# Fitting a minibinder to a cyclic nucleotide-binding protein

How do you cover a long, greasy surface that has charges scattered along it? Hydrophobic side chains need close-fitting partners, while charged groups need a polar partner or continued access to water. That is the problem posed by this site on a cyclic nucleotide-binding domain-containing protein from Chloroflexota.

The target sequence: MIDSIFPLRESELFSGLSSGDLSSIANMCVDSRVGEGAMLFAQGHNAAWLYIVTDGLIALQTSMRAPHAGQPRSTTVALCGRGEIVGWSAMMEPFRYVLSASAWHDCRLIAIDASLLRRSLDSNPLIGFVVMQSLFQVMSRRAHQVTEALVKERQATAARMRTNTDW

The starting design, a 71-residue minibinder with three helices: DDEEREALRAFRDAIKSFLDSEMRNIRAASDDPAERYRRAKRLLRDLRRAVRSLDSSDPEFRILLREIFFS

A model of the two together, with the target as the first chain:
């Protein structure tokens, strides 16, 4: 377990909970570290942990499947920093990560046992609903972040294609 | 390309509007925290199901949907 509720209180997911409820969640948490460039979790793998970034930046990435004979590609679709949640797929069936996560810099995180968290929310629907409200707000923010990242990527690609032909 | 950027922005706005509306509906349907929580979980399950079933010719849009709702 972790010694302080402050990282949970600062998080985008748990900031709406009381100190007593945050203390209960802290009991299912452990400190974690990931070195720059290392993978926190891989797309398609079993998702046992939900994470809060406490220091550094985590890159959420999609690994390109090869539906055609082509080069594998990876796209960073979001950078998540202090207070942000990664790996929420651990909370929903089929409990598999849909994105990969890698450390952009050396990172410190809180790892939350997803099965314990699911049971806790189910047992206390008042905090369950607060957390679900926050999750939907996270989804809205992620939709904005991912959309802007893809728009910028397409703009940069178009500019390179023009430069390649004109310059 | 411009059409794709406009579609992405429209999708972003539609997600926010939909989630805000559904959250208002859940609150209006009951004051009971257990019922609200059940409805919120059902909303999330149904949303994931709808996203998985969505057919689109744009492979990047399909990836975008999965990444937004399953990160």
């Amino acid at each position: 377990m972790i010694d302080s509720i402050f990282p949970l209180r600062e998080s985008e997911l748990f900031s709406g909970l009381s100190s007593g409820d945050l203390s209960s969640i802290a009991n299912m948490c452990v400190d974690s570290r990931v070195g720059e460039g290392a993978m926190l979790f891989a797309q398609g793998h079993n998702a046992a942990w939900l994470y809060i970034v406490t220091d550094g930046l985590i890159a959420l990435q999609t690994s390109m499947r090869a539906p055609h004979a082509g080069q594998p590609r990876s796209t960073t679709v979001a950078l998540c920093g202090r207070g942000e949640i990664v790996g929420w797929s651990a909370m929903m069936e089929p409990f598999r990560y849909v994105l990969s996560a890698s450390a952009w810099h050396d990172c410190r995180l809180i790892a939350i046992d997803a099965s314990l968290l699911r049971r806790s929310l189910d047992s206390n629907p008042l905090i369950g609903f607060v957390v679900m409200q926050s999750l939907f707000q996270v989804m809205s923010r992620r939709a904005h972040q991912v959309t802007e990242a893809l728009v910028k990527e397409r703009q940069a690609t178009a500019a390179r294609m023009r430069t390649n032909t004109d310059w | 390309d411009d059409e794709e950027r406009e579609a992405l922005r429209a999708f972003r706005d539609a997600i926010k509007s939909f989630l805000d509306s559904e959250m208002r509906n859940i609150r209006a349907a009951s004051d009971d925290p257990a019922e609200r929580y059940r409805r919120a979980k059902r909303l999330l399950r149904d949303l994931r199901r709808a996203v998985r079933s969505l057919d689109s010719s744009d492979p990047e849009f399909r990836i975008l949907l999965r990444e937004i709702f399953f990160s």

All structures and binding effects here are computed rather than measured, and they may be mistaken. Each candidate adds one mutation to the baseline, meaning the best design so far.

## E67V

Predicted affinity after E67V stands above that of the starting design. In the binder's third helix, Glu67 lies against target Thr62, Val77 and Leu99 without forming a salt bridge. Valine keeps Val77 and trades the other two for target Arg142 and Val146. Burying an unpaired charge is costly, so a small hydrophobic side chain plausibly suits this spot better. The candidate becomes the baseline, even though binder Asp58 loses its salt bridge to target Arg154.

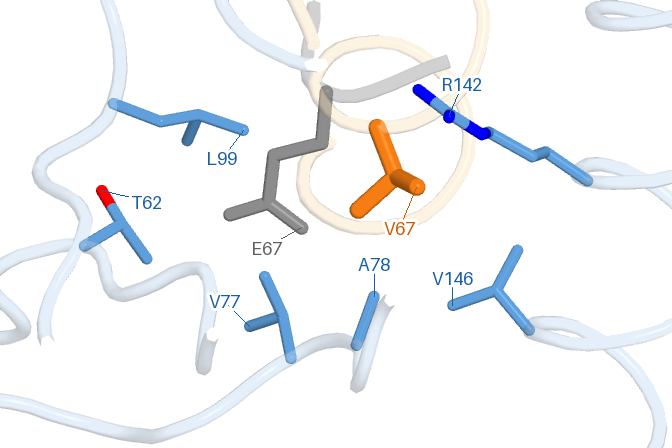
E67V, with the old side chain gray, the new one orange, and target residues including Val77, Arg142 and Val146 blue. Each close-up shows one of several predicted models, with close polar atoms joined by dashes; the discussion ignores those that don't recur across predictions.

## S71N

As I read the prediction, S71N is a loss for binding. The binder's terminal serine makes a backbone hydrogen bond with target Gly87 and also bonds to target Arg142. Asparagine keeps both and adds contact with target Trp88, but binder Leu44 loses touch with target Met139. The contacts offer no clear cause, and serine stays.

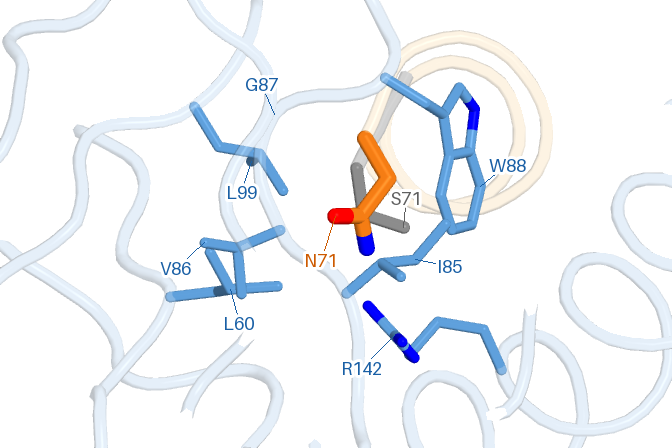
S71N beside target Gly87, Trp88 and Arg142.

## F70L

Per the model, F70L probably does not alter affinity. Both side chains rest on target Val98 from the end of the third helix, and leucine adds a backbone hydrogen bond to target Ser89. The aromatic ring seems dispensable, but with no gain the baseline keeps it.

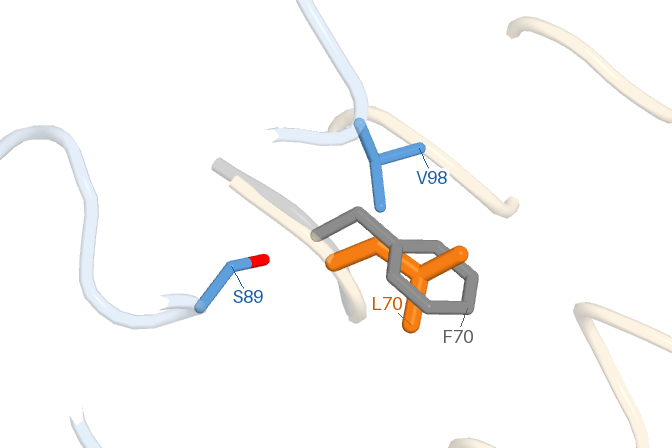
F70L with target Ser89 and Val98.

## R66M

Computed affinity after R66M is level with the baseline's. Binder Arg66, in the third helix, hydrogen-bonds to target Thr62 and touches Leu99. Methionine gives up the bond and lies against target Val98 and Leu99, apparently an even trade. Arginine stays.

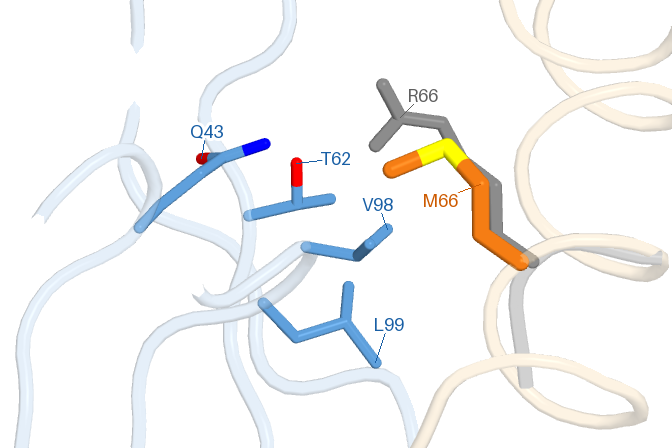
R66M near target Thr62, Val98 and Leu99.

## D1N

I see D1N as a non-event for predicted binding. The binder's first residue only grazes target Arg154 and Ala158, and asparagine makes no lasting contact at all. There seems to be little to lose, and the mutation is not kept.

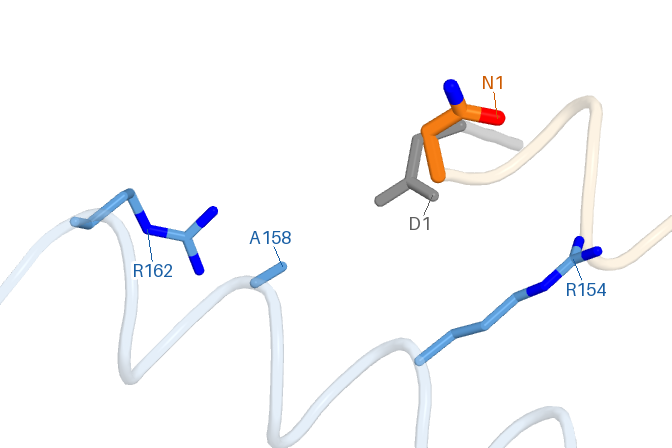
D1N with target Arg154, Ala158 and Arg162.

## R27S

The model suggests that R27S leaves affinity unchanged. In the first helix, binder Arg27 leans on target Phe129 and hydrogen-bonds to Gln133. Serine loses the bond and only brushes the ring, so these arginine contacts may be worth little. The baseline holds.

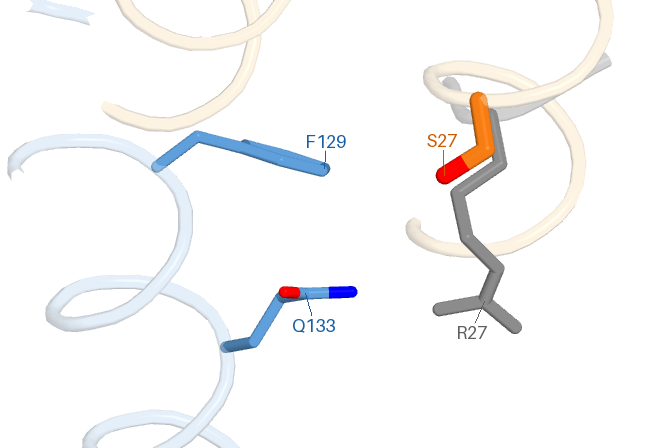
R27S beside target Phe129 and Gln133.

## R5Y

Expected affinity after R5Y matches the baseline's. Binder Arg5, early in the first helix, meets target Val151 and Gln155. Tyrosine keeps both, reaches target Arg154 and bonds to the Gln155 backbone, while binder Ile63 loses target Met64. The new contacts bring no net benefit, so arginine remains.

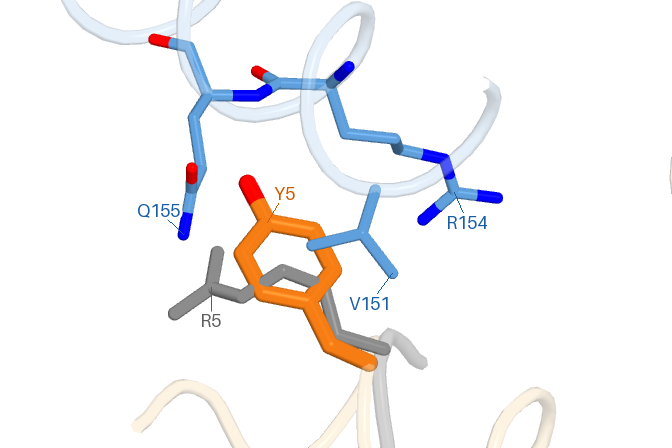
R5Y with target Val151, Arg154 and Gln155.

## R12K

By my reading, R12K makes no difference to modelled binding. From the first helix, binder Arg12 lies along target Ala143, His144 and Thr147, with a hydrogen bond to His144 and a salt bridge to Glu148. Lysine keeps the packing but neither polar link, which suggests that those links are not essential. It is not carried forward.

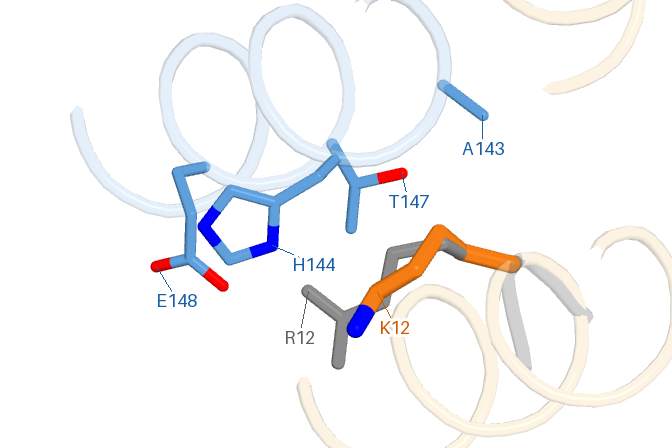
R12K against target Ala143, His144, Thr147 and Glu148.

## I68V

Per the model, I68V probably boosts affinity for the target. This third-helix position touches target Met139 and Ala143 both before and after losing a carbon. The new contacts appear elsewhere: binder Lys16 reaches target Ser140, and binder Arg48 reaches target Trp88 and Ser89. Perhaps the smaller side chain lets the helices settle closer. I68V joins E67V in the baseline.

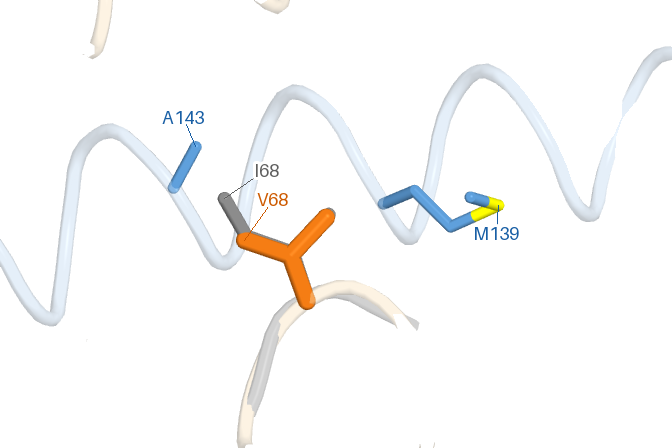
I68V with target Met139 and Ala143.

## M23L

Predicted affinity after M23L stands level with that of the new baseline. In the first helix, leucine meets the same target residues as methionine: Phe129, Gln133 and Phe136. Either hydrophobic shape appears to serve this aromatic patch, and methionine stays.

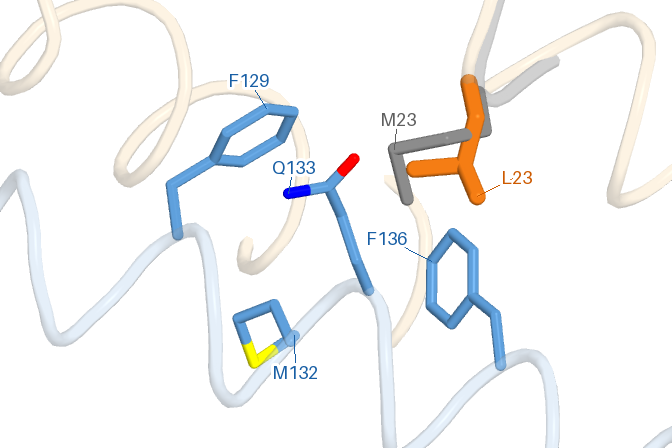
M23L among target Phe129, Gln133 and Phe136.

## R12A

The way I see it, R12A is neutral for computed binding. Alanine still touches target Ala143 and His144, but gives up Thr147, the His144 hydrogen bond and the Glu148 salt bridge. Most of this well-connected arginine therefore looks optional, although the baseline retains it.

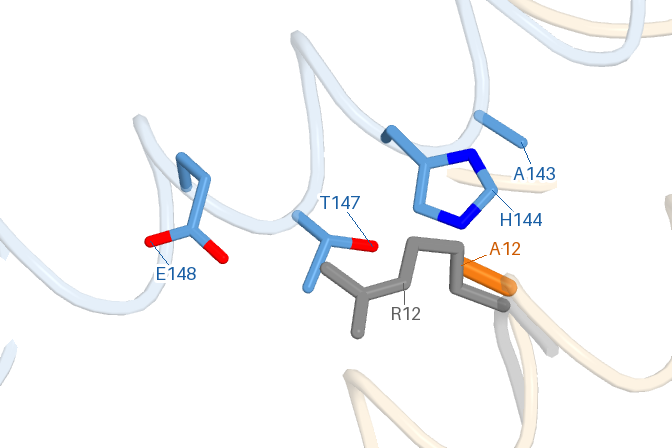
R12A near target Ala143, His144, Thr147 and Glu148.

## F69I

According to the model, F69I probably lowers affinity. Binder Phe69, in the third helix, sits against target Met139, which isoleucine scarcely reaches. Binder Arg48 also loses target Trp88. A shorter, branched side chain likely cannot fill the space the ring occupies, so phenylalanine stays.

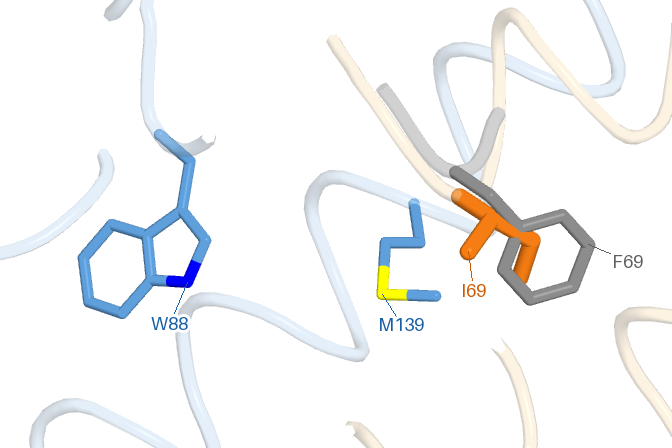
F69I beside target Trp88 and Met139.

## R66K

Modelled affinity after R66K is on a par with the baseline's. Binder Arg66 now makes only glancing contacts, whereas lysine hydrogen-bonds to target Thr62 and rests on Leu99. As with methionine, changing the contacts here seems to matter little, and the mutation is dropped.

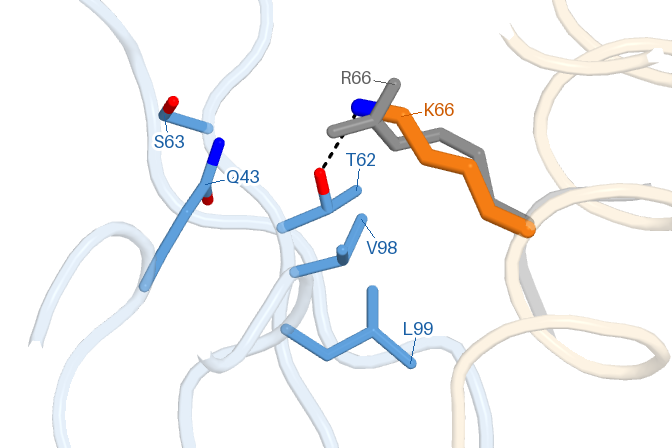
R66K with target Gln43, Thr62, Val98 and Leu99.

## R5Y on the E67V/I68V baseline

I read R5Y as a predicted non-event in this setting too. Tyrosine touches target Val151 and Gln155 just as arginine does, this time without the backbone hydrogen bond, and binder Arg48 loses its packing against target Ser89. The baseline is unchanged.

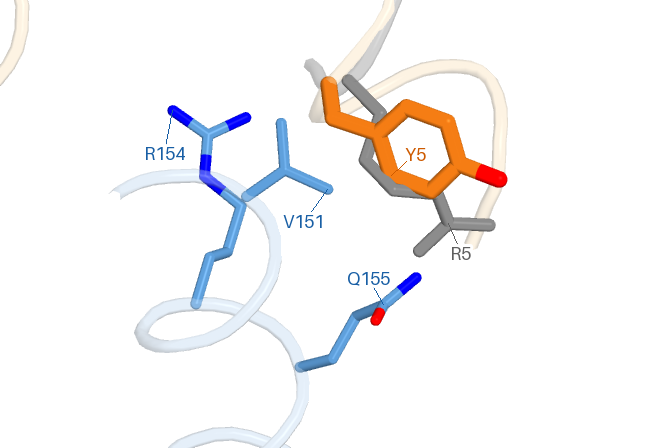
R5Y alongside target Val151, Arg154 and Gln155.

## R12Q

Per the model, R12Q probably weakens binding. Glutamine stays against target Ala143 and His144 and hydrogen-bonds to His144 and Thr147, but has no salt bridge to Glu148. That loss alone is an unlikely cause, since lysine and alanine lack the bridge too. Here, however, binder Arg9 also loses its own bridge to Glu148 and its contact with target Val151, a wider disturbance that may explain the result. Arginine stays.

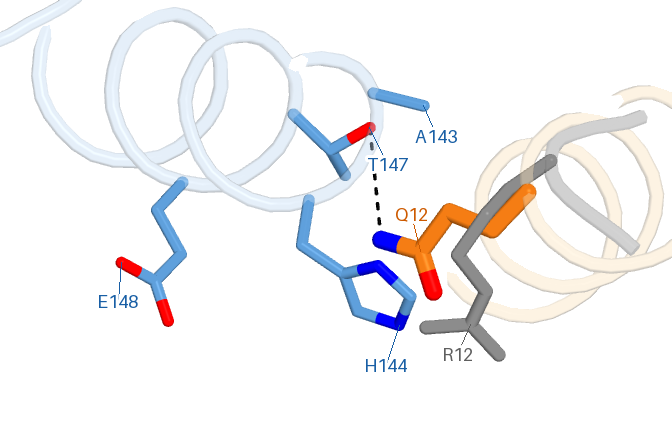
R12Q with target Ala143, His144, Thr147 and Glu148.

## A34V

Computed affinity after A34V stays level with the baseline's. Near the start of the second helix, both alanine and valine touch target Pro125, though the neighbouring binder Pro33 loses that contact. The extra bulk seems to buy nothing and is not kept.

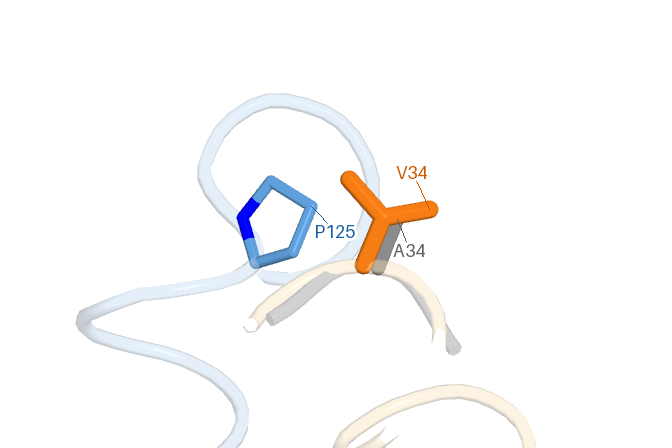
A34V beside target Pro125.

## R12N

To my eye, R12N is a loss for predicted binding. Asparagine touches target Ala143 and hydrogen-bonds to Thr147, letting go of His144 and Glu148. As with glutamine, binder Arg9 loses target Glu148 and Val151. An amide bonded to Thr147 may hold the first helix in a less favorable position. The mutation is discarded.

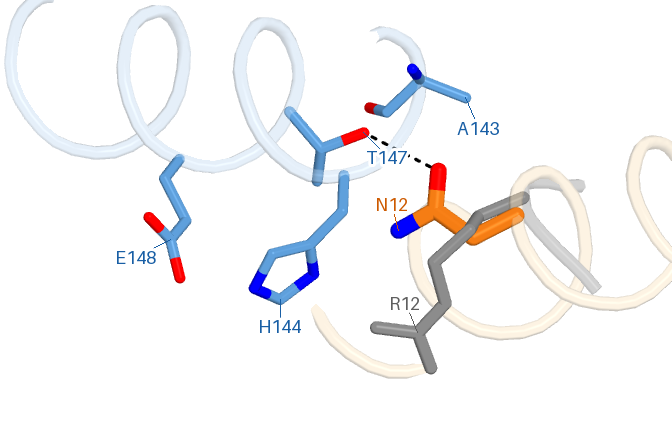
R12N near target Ala143, His144, Thr147 and Glu148.

## The resulting design: E67V/I68V

The best design carries E67V/I68V. Its predicted binding is far better than that of the starting design, and its interface is modelled with confidence.

Its sequence: DDEEREALRAFRDAIKSFLDSEMRNIRAASDDPAERYRRAKRLLRDLRRAVRSLDSSDPEFRILLRVVFFS

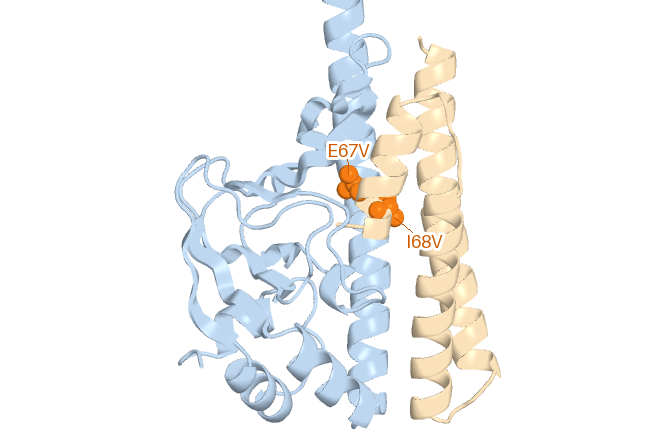
The whole complex, with the target pale blue, the binder pale orange and the E67V/I68V side chains as orange spheres.

## What this target wants

The predictions favor a closely fitted hydrophobic face on the binder's third helix. That means valine rather than glutamate at 67, against target Val77 and Val146, and valine rather than isoleucine at 68, against target Met139 and Ala143. Smaller is not always better: position 69 prefers phenylalanine's reach to isoleucine. At 71, serine is favored over asparagine.

The rest of the modelled core has binder Leu19, Met23, Tyr37 and Leu44 covering target Phe129, Met132, Phe136 and Met139. Of these binder positions only 23 is tested, and it also accepts leucine. Around the edge, binder Lys41 pairs with target Asp122, and binder Glu4 and Glu60 with target Arg154.

Binder positions 1, 5, 27, 34, 66 and 70 tolerate the replacements tried without gaining from them. Position 12 accepts arginine, lysine or alanine, but the predictions argue against glutamine and asparagine, both of which come with a broken salt bridge between binder Arg9 and target Glu148.